The target was a RiboL-PSP-HEPN domain-containing protein from Alphaproteobacteria, possibly just one domain of it: MSYSDRFALVEDYLAHVDPMMAALEDPFVEGRYTGFIAISAVTAYELAIKDIFYDFADKKHTVLGDMTRARFFRLNGKIKLDDLKKEHIKMFGDKYLDRFKRNLEKAENDYVRAYSKSPKTAYNNVITWRHQFVHEGTMPNTTNYAEIKEQYTAGKEVVHCLFKSMVR

The starting design was a 68-residue minibinder: MTIAERLVEMFRQFDPEDRKAVVRIALSDPDGPLSLLIKFAESLGLFTDSERADLQKAVEDVQREMRQ

Structure prediction before any mutation:
């Protein structure tokens, strides 16, 4: 099963609620659904990242696959870029960390050129916004439903770079 | 996989504080798309008995907080 199937709930939910969001006049109600998107996006990123690591490890040896599942059973939102690189990818060796850094810089440059959005920034923003929503009950004033959709989409490029770097 | 099945799969992966935040959204908008999706998943029997208990506890906790 592809790691990218993990994004289906977020995207199915967005398609389900898009018509309703156009009718909303209350920013607090809009903020709550934007918060659900942030929670769901971070969960989807985590599940996809785990799938990538599990598939990589399984292809090497079933025992490594079992050890990797035990190590990554609970990520608890600790997947910002610094954590992803230093705590998770580095565990598999500098080869894969170096590949990830190179692939991510290329994707960053390409995405910024094409869409004027930074995948690196967007990925970290979504994770930060989930944390703020869960702990404070609010989204930042500068974020709305349309913005979270764009940031989620751009942030997926970080996960795609991880796959590219670890598929061999 | 249906959207209800995907919701249940993700709900299992939510941290307890995330679960509670999601329940708060649903209770604040009981006719909204999230509440309806949770009710639909429940009606299909997609939650285990343990998950129903956890969900009910989260509902009770949020309702208590909302009365404050």
């Amino acid at each position: 099963m592809s790691y990218s199937d993990r994004f289906a709930l977020v995207e199915d939910y967005l398609a389900h609620v898009d018509p309703m969001m156009a009718a909303l006049e209350d920013p607090f109600v809009e903020g709550r659904y934007t918060g659900f998107i942030a929670i769901s996006a971070v969960t989807a990123y985590e599940l996809a990242i785990k799938d990538i690591f599990y598939d990589f490890a399984d292809k090497k040896h079933t025992v490594l696959g079992d050890m990797t599942r035990a190590r990554f059973f609970r990520l608890n939102g600790k997947i910002k870029l610094d954590d992803l690189k230093k705590e998770h990818i580095k565990m598999f060796g500098d080869k894969y960390l170096d590949r990830f850094k190179r692939n991510l810089e290329k994707a960053e440059n390409d995405y910024v050129r094409a869409y004027s959005k930074s995948p690196k920034t967007a990925y970290n923003n979504v994770i930060t916004w989930r944390h703020q929503f869960v702990h404070e009950g609010t989204m930042p004033n500068t974020t709305n439903y349309a913005e979270i959709k764009e940031q989620y989409t751009a942030g997926k490029e970080v996960v795609h770079c991880l796959f590219k770097s670890m598929v061999r | 996989m249906t959207i209800a099945e995907r919701l249940v799969e993700m709900f299992r992966q939510f941290d307890p504080e995330d679960r509670k935040a999601v329940v708060r959204i649903a209770l604040s908008d009981p006719d909204g798309p999230l509440s309806l999706l949770i009710k639909f998943a429940e009606s299909l029997g997609l939650f285990t008995d343990s998950e129903r208990a956890d969900l009910q506890k989260a509902v009770e906790d949020v309702q208590r907080e909302m009365r404050q």

The site was mostly helical, with hydrophobic target residues such as L9, Y33, F36, I39 and F133 lying among charged ones such as D12, R32 and R130. The binder met it with three helices and their connecting loops. Every structure and binding outcome here was computed, with nothing measured in the lab. Mutations always refer to the binder, and each mutant was built on and compared with the incumbent, the best design so far.

The first mutant was E17V/A21K, in helix 2. E17 had formed a salt bridge with target R130, a hydrogen bond with H135 and a contact with V134, while A21 only grazed target I39, F133 and V134. The pair was predicted to bind worse. Valine kept only target V134, and lysine lay against F133 and V134. Removing an acid and adding a base near an arginine may have been unfavorable, but the two effects could not be separated.

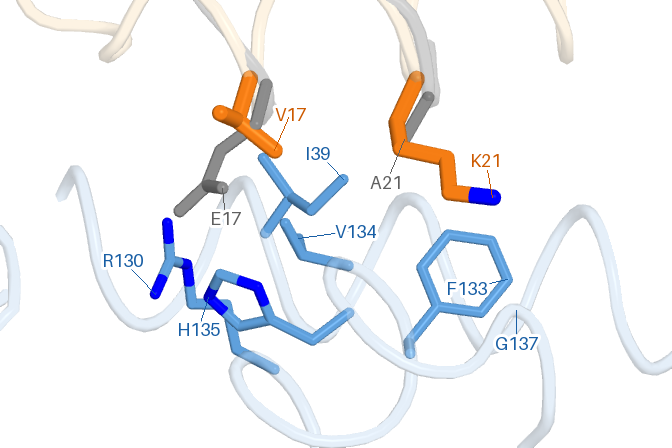
E17V/A21K near target R130, F133, V134 and H135, with old side chains in gray, new ones in orange and target residues in blue. Each close-up shows one of several predicted models, with close polar atoms joined by dashes; the text follows the consensus of the predictions, so the two can differ.

F14T changed the loop after helix 1, where phenylalanine rested on target I39 and T43. It was expected to hurt badly. The binder could no longer be placed reliably, which suggested that the large ring helped seat it.

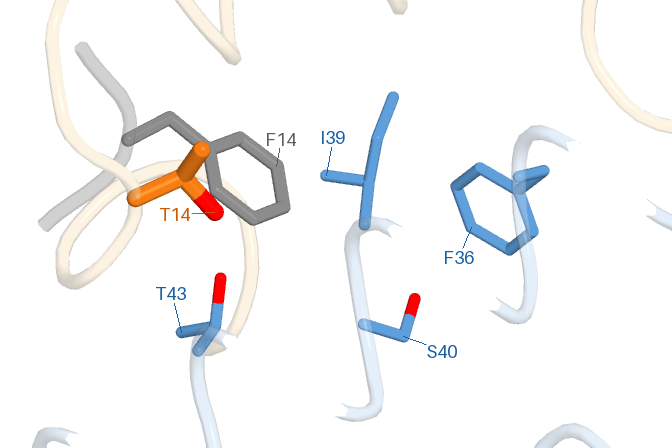
F14T beside target F36, I39, S40 and T43.

L7I altered a helix 1 leucine that just brushed target L9 and F36. This mutant was predicted to bind better and became the incumbent. Isoleucine made only glancing contact with target Y13 and F36, but binder M10 and F14 both gained F36, and binder E9 gained L9, although M10 left T43. The branched side chain may have helped by adjusting how its neighbors sat.

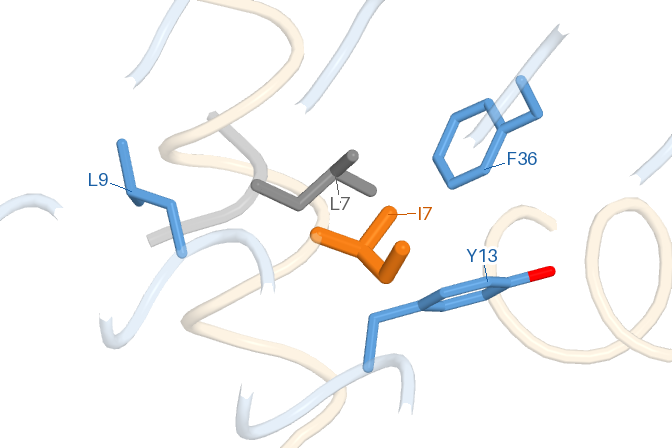
L7I with target L9, Y13 and F36.

Next came F14L/L37H. F14 now touched target F36, I39 and T43, and L37, in helix 3, touched target Y13 and H16. The combination was predicted to be very damaging, and no dependable binding mode emerged. Losing the ring, making position 37 more polar, or both could have been responsible.

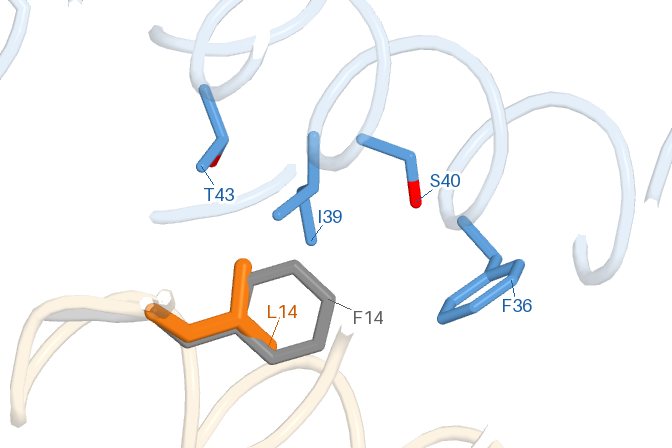
F14L among target F36, I39, S40 and T43.

P33V replaced a helix 3 proline nestled against target V17, M20 and Y33. Binding was predicted to be far worse. Valine kept M20 and made a backbone hydrogen bond to Y33, but lost target V17, while binder I25 and D29 lost their packing against Y33 and binder V22 left I39. Proline's rigid ring probably both fitted this patch and shaped the neighboring loop.

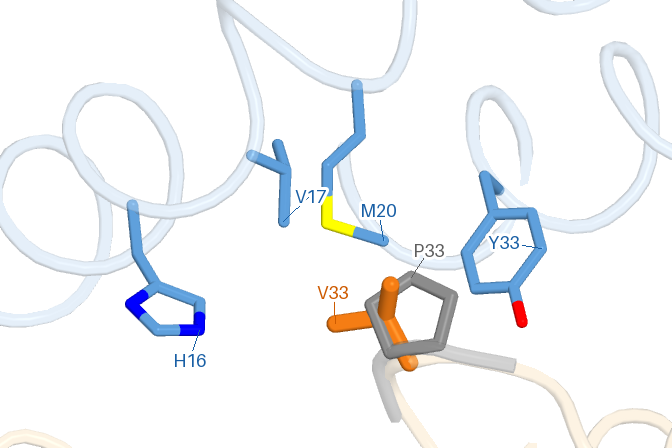
P33V near target V17, M20 and Y33.

I3A shortened a helix 1 side chain that lay against target D12 and H16. It was expected to hurt a great deal. Alanine had no consistent contact with the target, so isoleucine's reach seemed to help hold down this end of the helix.

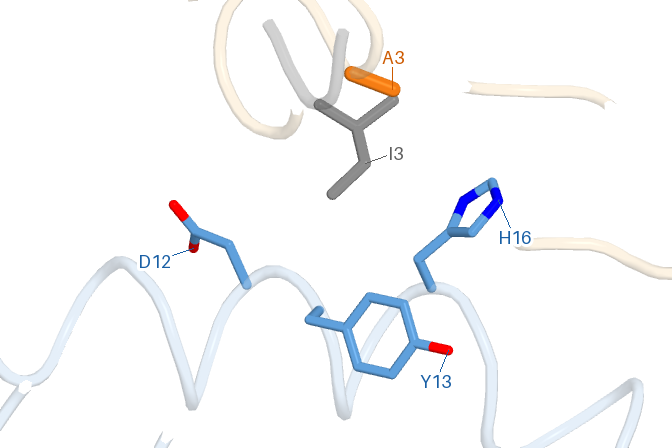
I3A opposite target D12, Y13 and H16.

R6E reversed a charge in helix 1, where arginine ran along target A8, L9 and D12 and formed a salt bridge with D12. The mutant was predicted to bind much worse. Glutamate touched target L9, D12, Y13 and H16 and hydrogen-bonded to H16, but it put a negative charge beside D12. Replacing attraction with repulsion probably outweighed the new contacts.

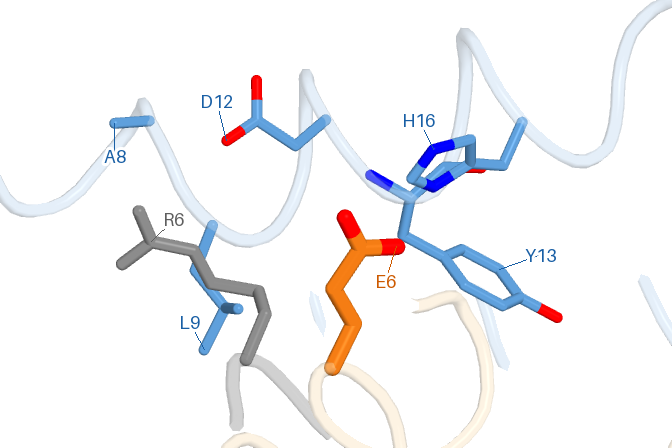
R6E with target A8, L9, D12, Y13 and H16.

R6I put a hydrophobic residue in place of the same arginine and its bridge to target D12. This was predicted to be damaging. Isoleucine contacted target L9, D12 and Y13, while binder I3 lost D12 and binder E17 lost its bridge to R130. Nonpolar packing apparently could not substitute for the charge pair.

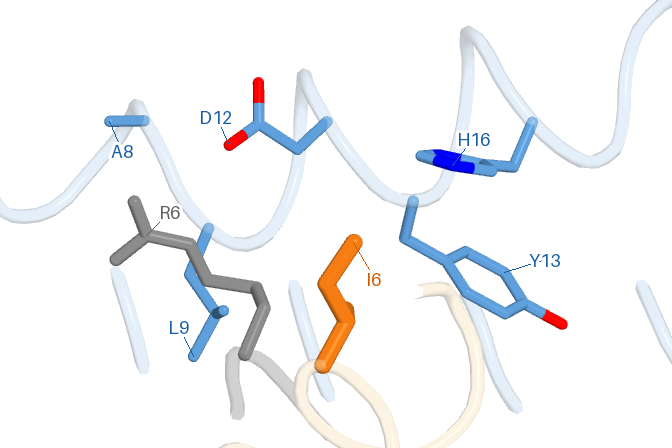
R6I alongside target L9, D12 and Y13.

F14N/E17L changed both the ring on target F36, I39 and T43 and the acid that paired with target R130 and touched V134. Together they were expected to hurt. Asparagine hydrogen-bonded to target T43, and leucine touched H135. Both original interactions were gone, so neither mutation could take the blame alone. The contacts did not explain why this pair fared less badly than the earlier position 14 mutants.

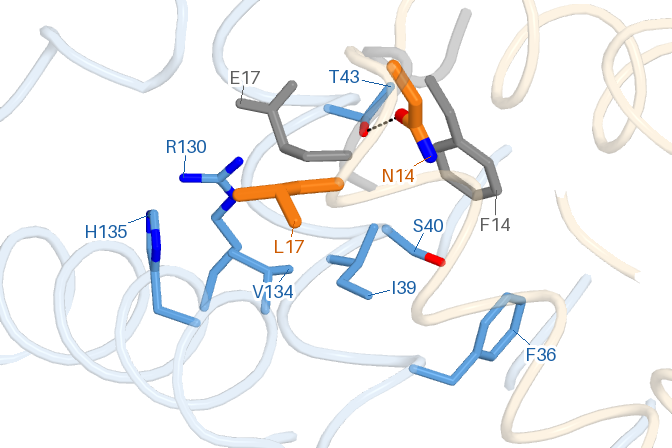
F14N/E17L near target F36, I39, T43, R130 and H135.

In D29E/F40Q, the loop aspartate had rested on target Y33 and hydrogen-bonded to it, whereas F40, in helix 3, had no lasting target contact. The pair was predicted to be advantageous and was carried forward with L7I. Glutamate lay against target V29 and Y33 and reached R32 for a salt bridge, and binder I3 gained Y13. Q40 stayed off the target. The longer acid offered a plausible explanation, though neither mutation was tested alone.

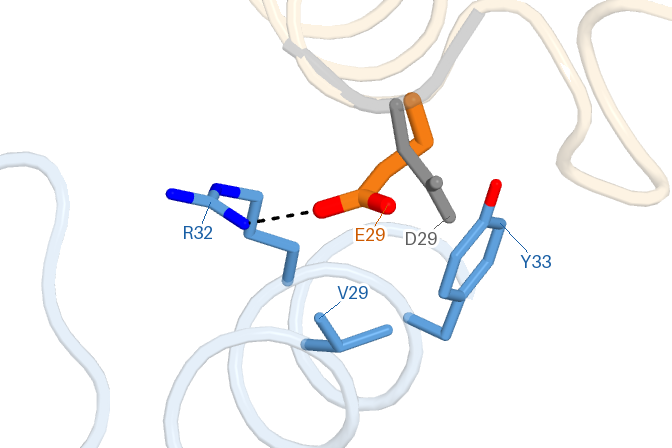
D29E beside target V29, R32 and Y33.

I3A was then tried on this incumbent, where isoleucine touched target D12, Y13 and H16. It was predicted to bind worse. Alanine held on to H16 only, which may have made the penalty milder than before, but it again seemed too short to cover the patch.

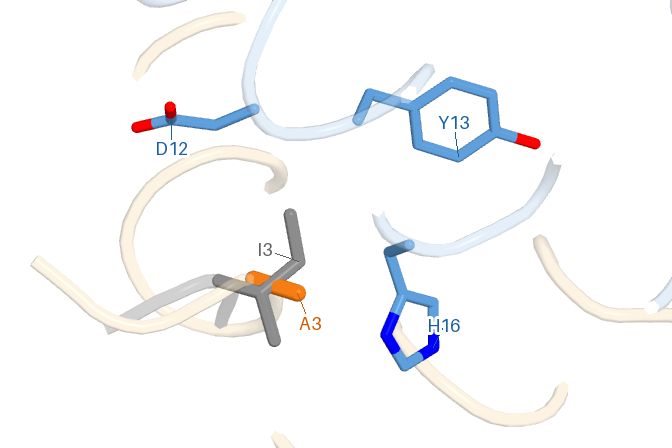
I3A facing target D12, Y13 and H16.

R6Q swapped the arginine on target A8, L9 and D12 for a neutral polar residue. The change was expected to hurt. Glutamine kept L9 and D12 but lost target A8, and the salt bridge became a hydrogen bond. That suggested polarity was not enough without arginine's charge and length.

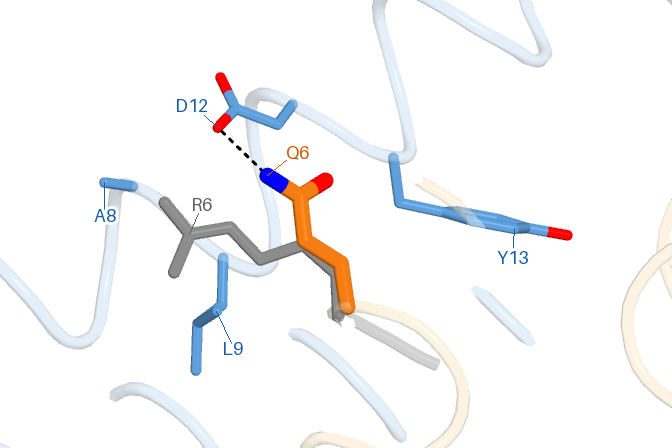
R6Q near target A8, L9 and D12.

M10F/E17W introduced two aromatics. M10, in helix 1, had touched target L9, F36 and S40, and E17 still engaged target R130 and V134. The mutant was predicted to bind far worse. Phenylalanine lost F36 while reaching target T43, A44 and L47, and tryptophan lay on V134 and H135 without the salt bridge. Binder I3, L34 and L37 also lost contacts, so the added bulk at either position may have disturbed the wider fit.

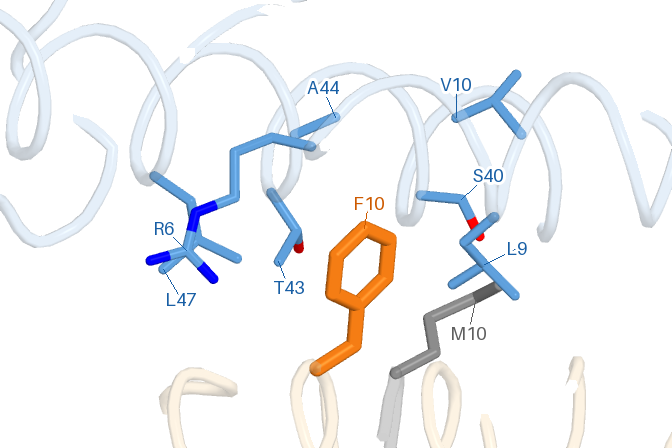
M10F among target L9, S40, T43, A44 and L47.

V8A trimmed a helix 1 valine that had no persistent target contact. It was predicted to bind better and joined the incumbent. Alanine did not engage the target either, and binder I7 and L34 lost target Y13 and Y33, respectively. The contacts did not explain the gain, though alanine's greater helix propensity might have contributed.

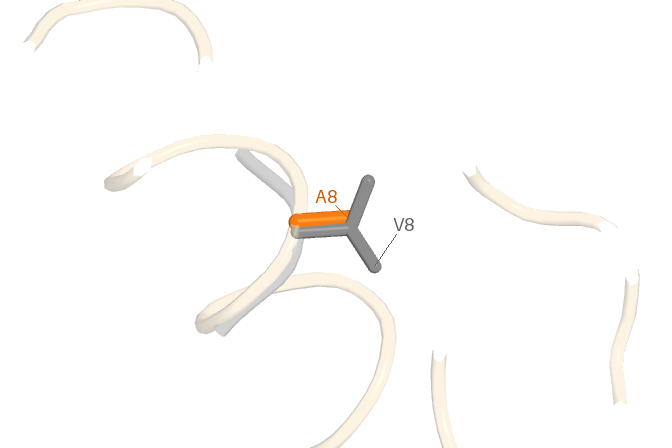
V8A, with no target residue close enough to draw.

R6I was repeated in the new background, again removing the arginine on target A8, L9 and D12. It was predicted to be damaging. Isoleucine touched target L9, D12, Y13 and H16, but the binder shifted, and its V22 came away from F36 and I39. The salt bridge may have helped fix the binder's position.

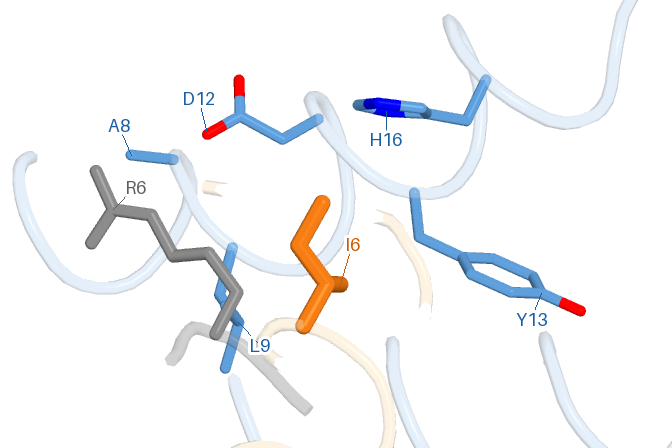
R6I with target A8, L9, D12, Y13 and H16.

D15G removed a loop aspartate that had paired with target R130 at the start and now paired with R74. It was predicted to be tolerated, with essentially no change, and the incumbent stayed. Glycine made no regular target contact, and binder E17 lost R130 and V134, while binder E9 gained a salt bridge with target R6. Either the lost charge pairs contributed little or the new one compensated.

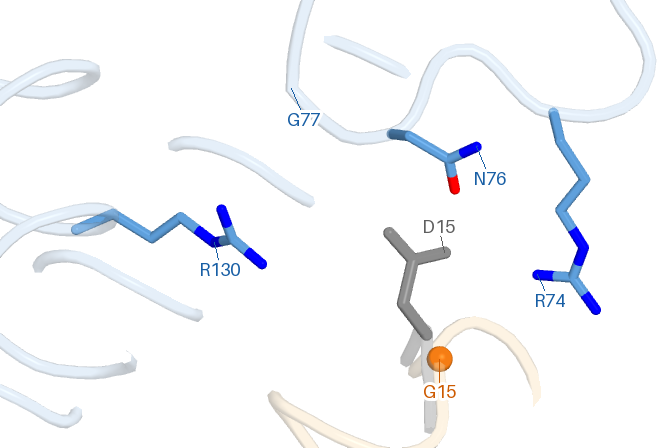
D15G near target R74, N76, G77 and R130.

R6A cut the arginine spanning target A8, L9 and D12 back to a methyl group. Much worse binding was predicted. Alanine retained only L9, and binder M10 lost F36. Giving up most of the packing along with the charge probably explained why it cost more than glutamine or isoleucine.

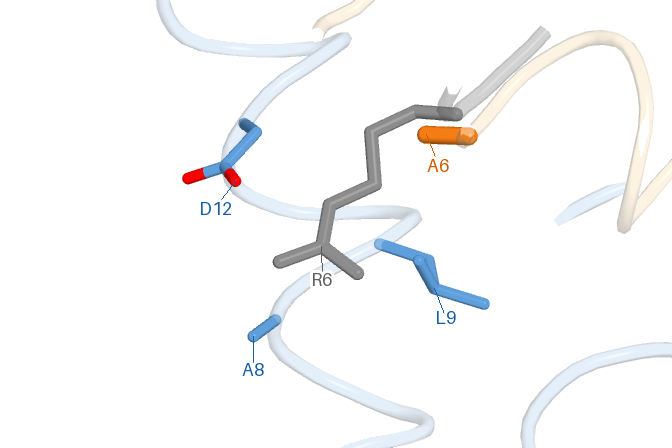
R6A opposite target A8, L9 and D12.

S35G changed a helix 3 serine with no sustained target contact. It was expected to hurt. Glycine was also clear of the target, and the contacts gained elsewhere did not account for the result. Its flexibility may have weakened the helix.

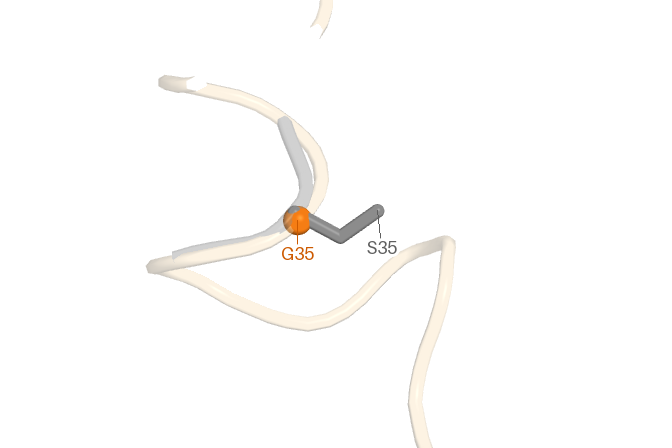
S35G, with no target residue within drawing range.

L34F enlarged a helix 3 leucine that leaned on target F36. It was predicted to be severely damaging. The ring touched target R32, F36 and F133, but binder I3 lost D12, binder R6 lost target A8, and binder V22 lost I39. The extra bulk probably pushed the rest of the interface out of register.

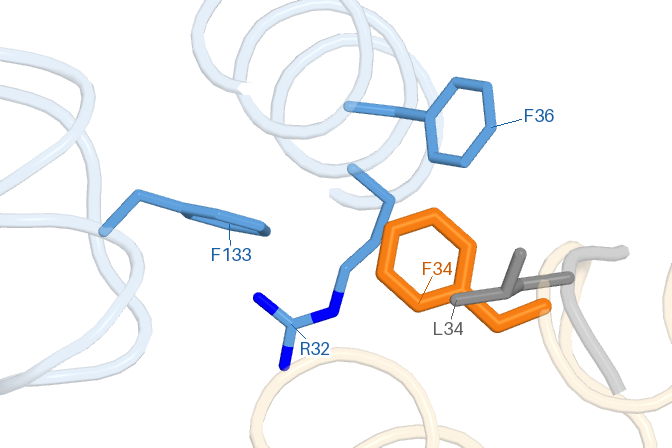
L34F near target R32, F36 and F133, with the old binder laid onto the new pose.

The best design overall was L7I/V8A/D29E/F40Q, which had a confidently modelled interface and was predicted to bind far better than the start: MTIAERIAEMFRQFDPEDRKAVVRIALSEPDGPLSLLIKQAESLGLFTDSERADLQKAVEDVQREMRQ

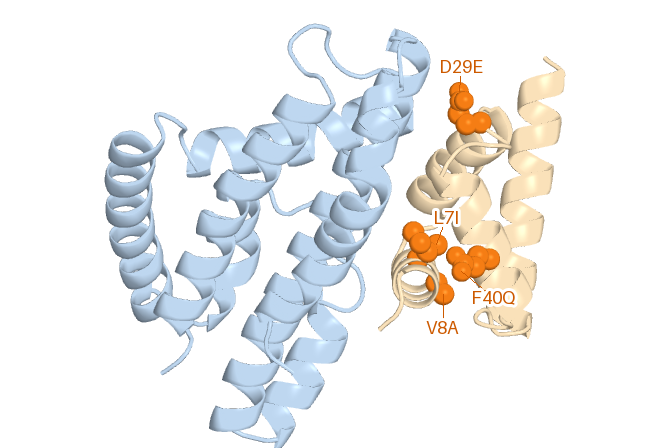
The final complex, with the target in pale blue, the binder in pale orange and the side chains that differ from the start as orange spheres.

The predictions favored a long, positively charged residue at binder position 6 to pair with target D12, and none of the replacements tried matched arginine. They also favored isoleucine at 3 over target D12, Y13 and H16, phenylalanine at 14 on target I39 and T43, proline at 33 against target V17, M20 and Y33, and leucine at 34 on target F36. Binder V22 and I25 covered the hydrophobic center but were never varied, and M10, E17 and L37 were changed only in pairs, so the case for keeping them was less direct.

The predicted gains came from modest changes: isoleucine at 7, alanine at 8, and a glutamate at 29 that reached target R32, introduced together with glutamine at 40. Binder D15 appeared dispensable. The models argued against an acid facing target D12, small residues at 3, 6 or 14, an aromatic ring at 34 and glycine at 35, and new local contacts did not make up for a disturbed overall fit.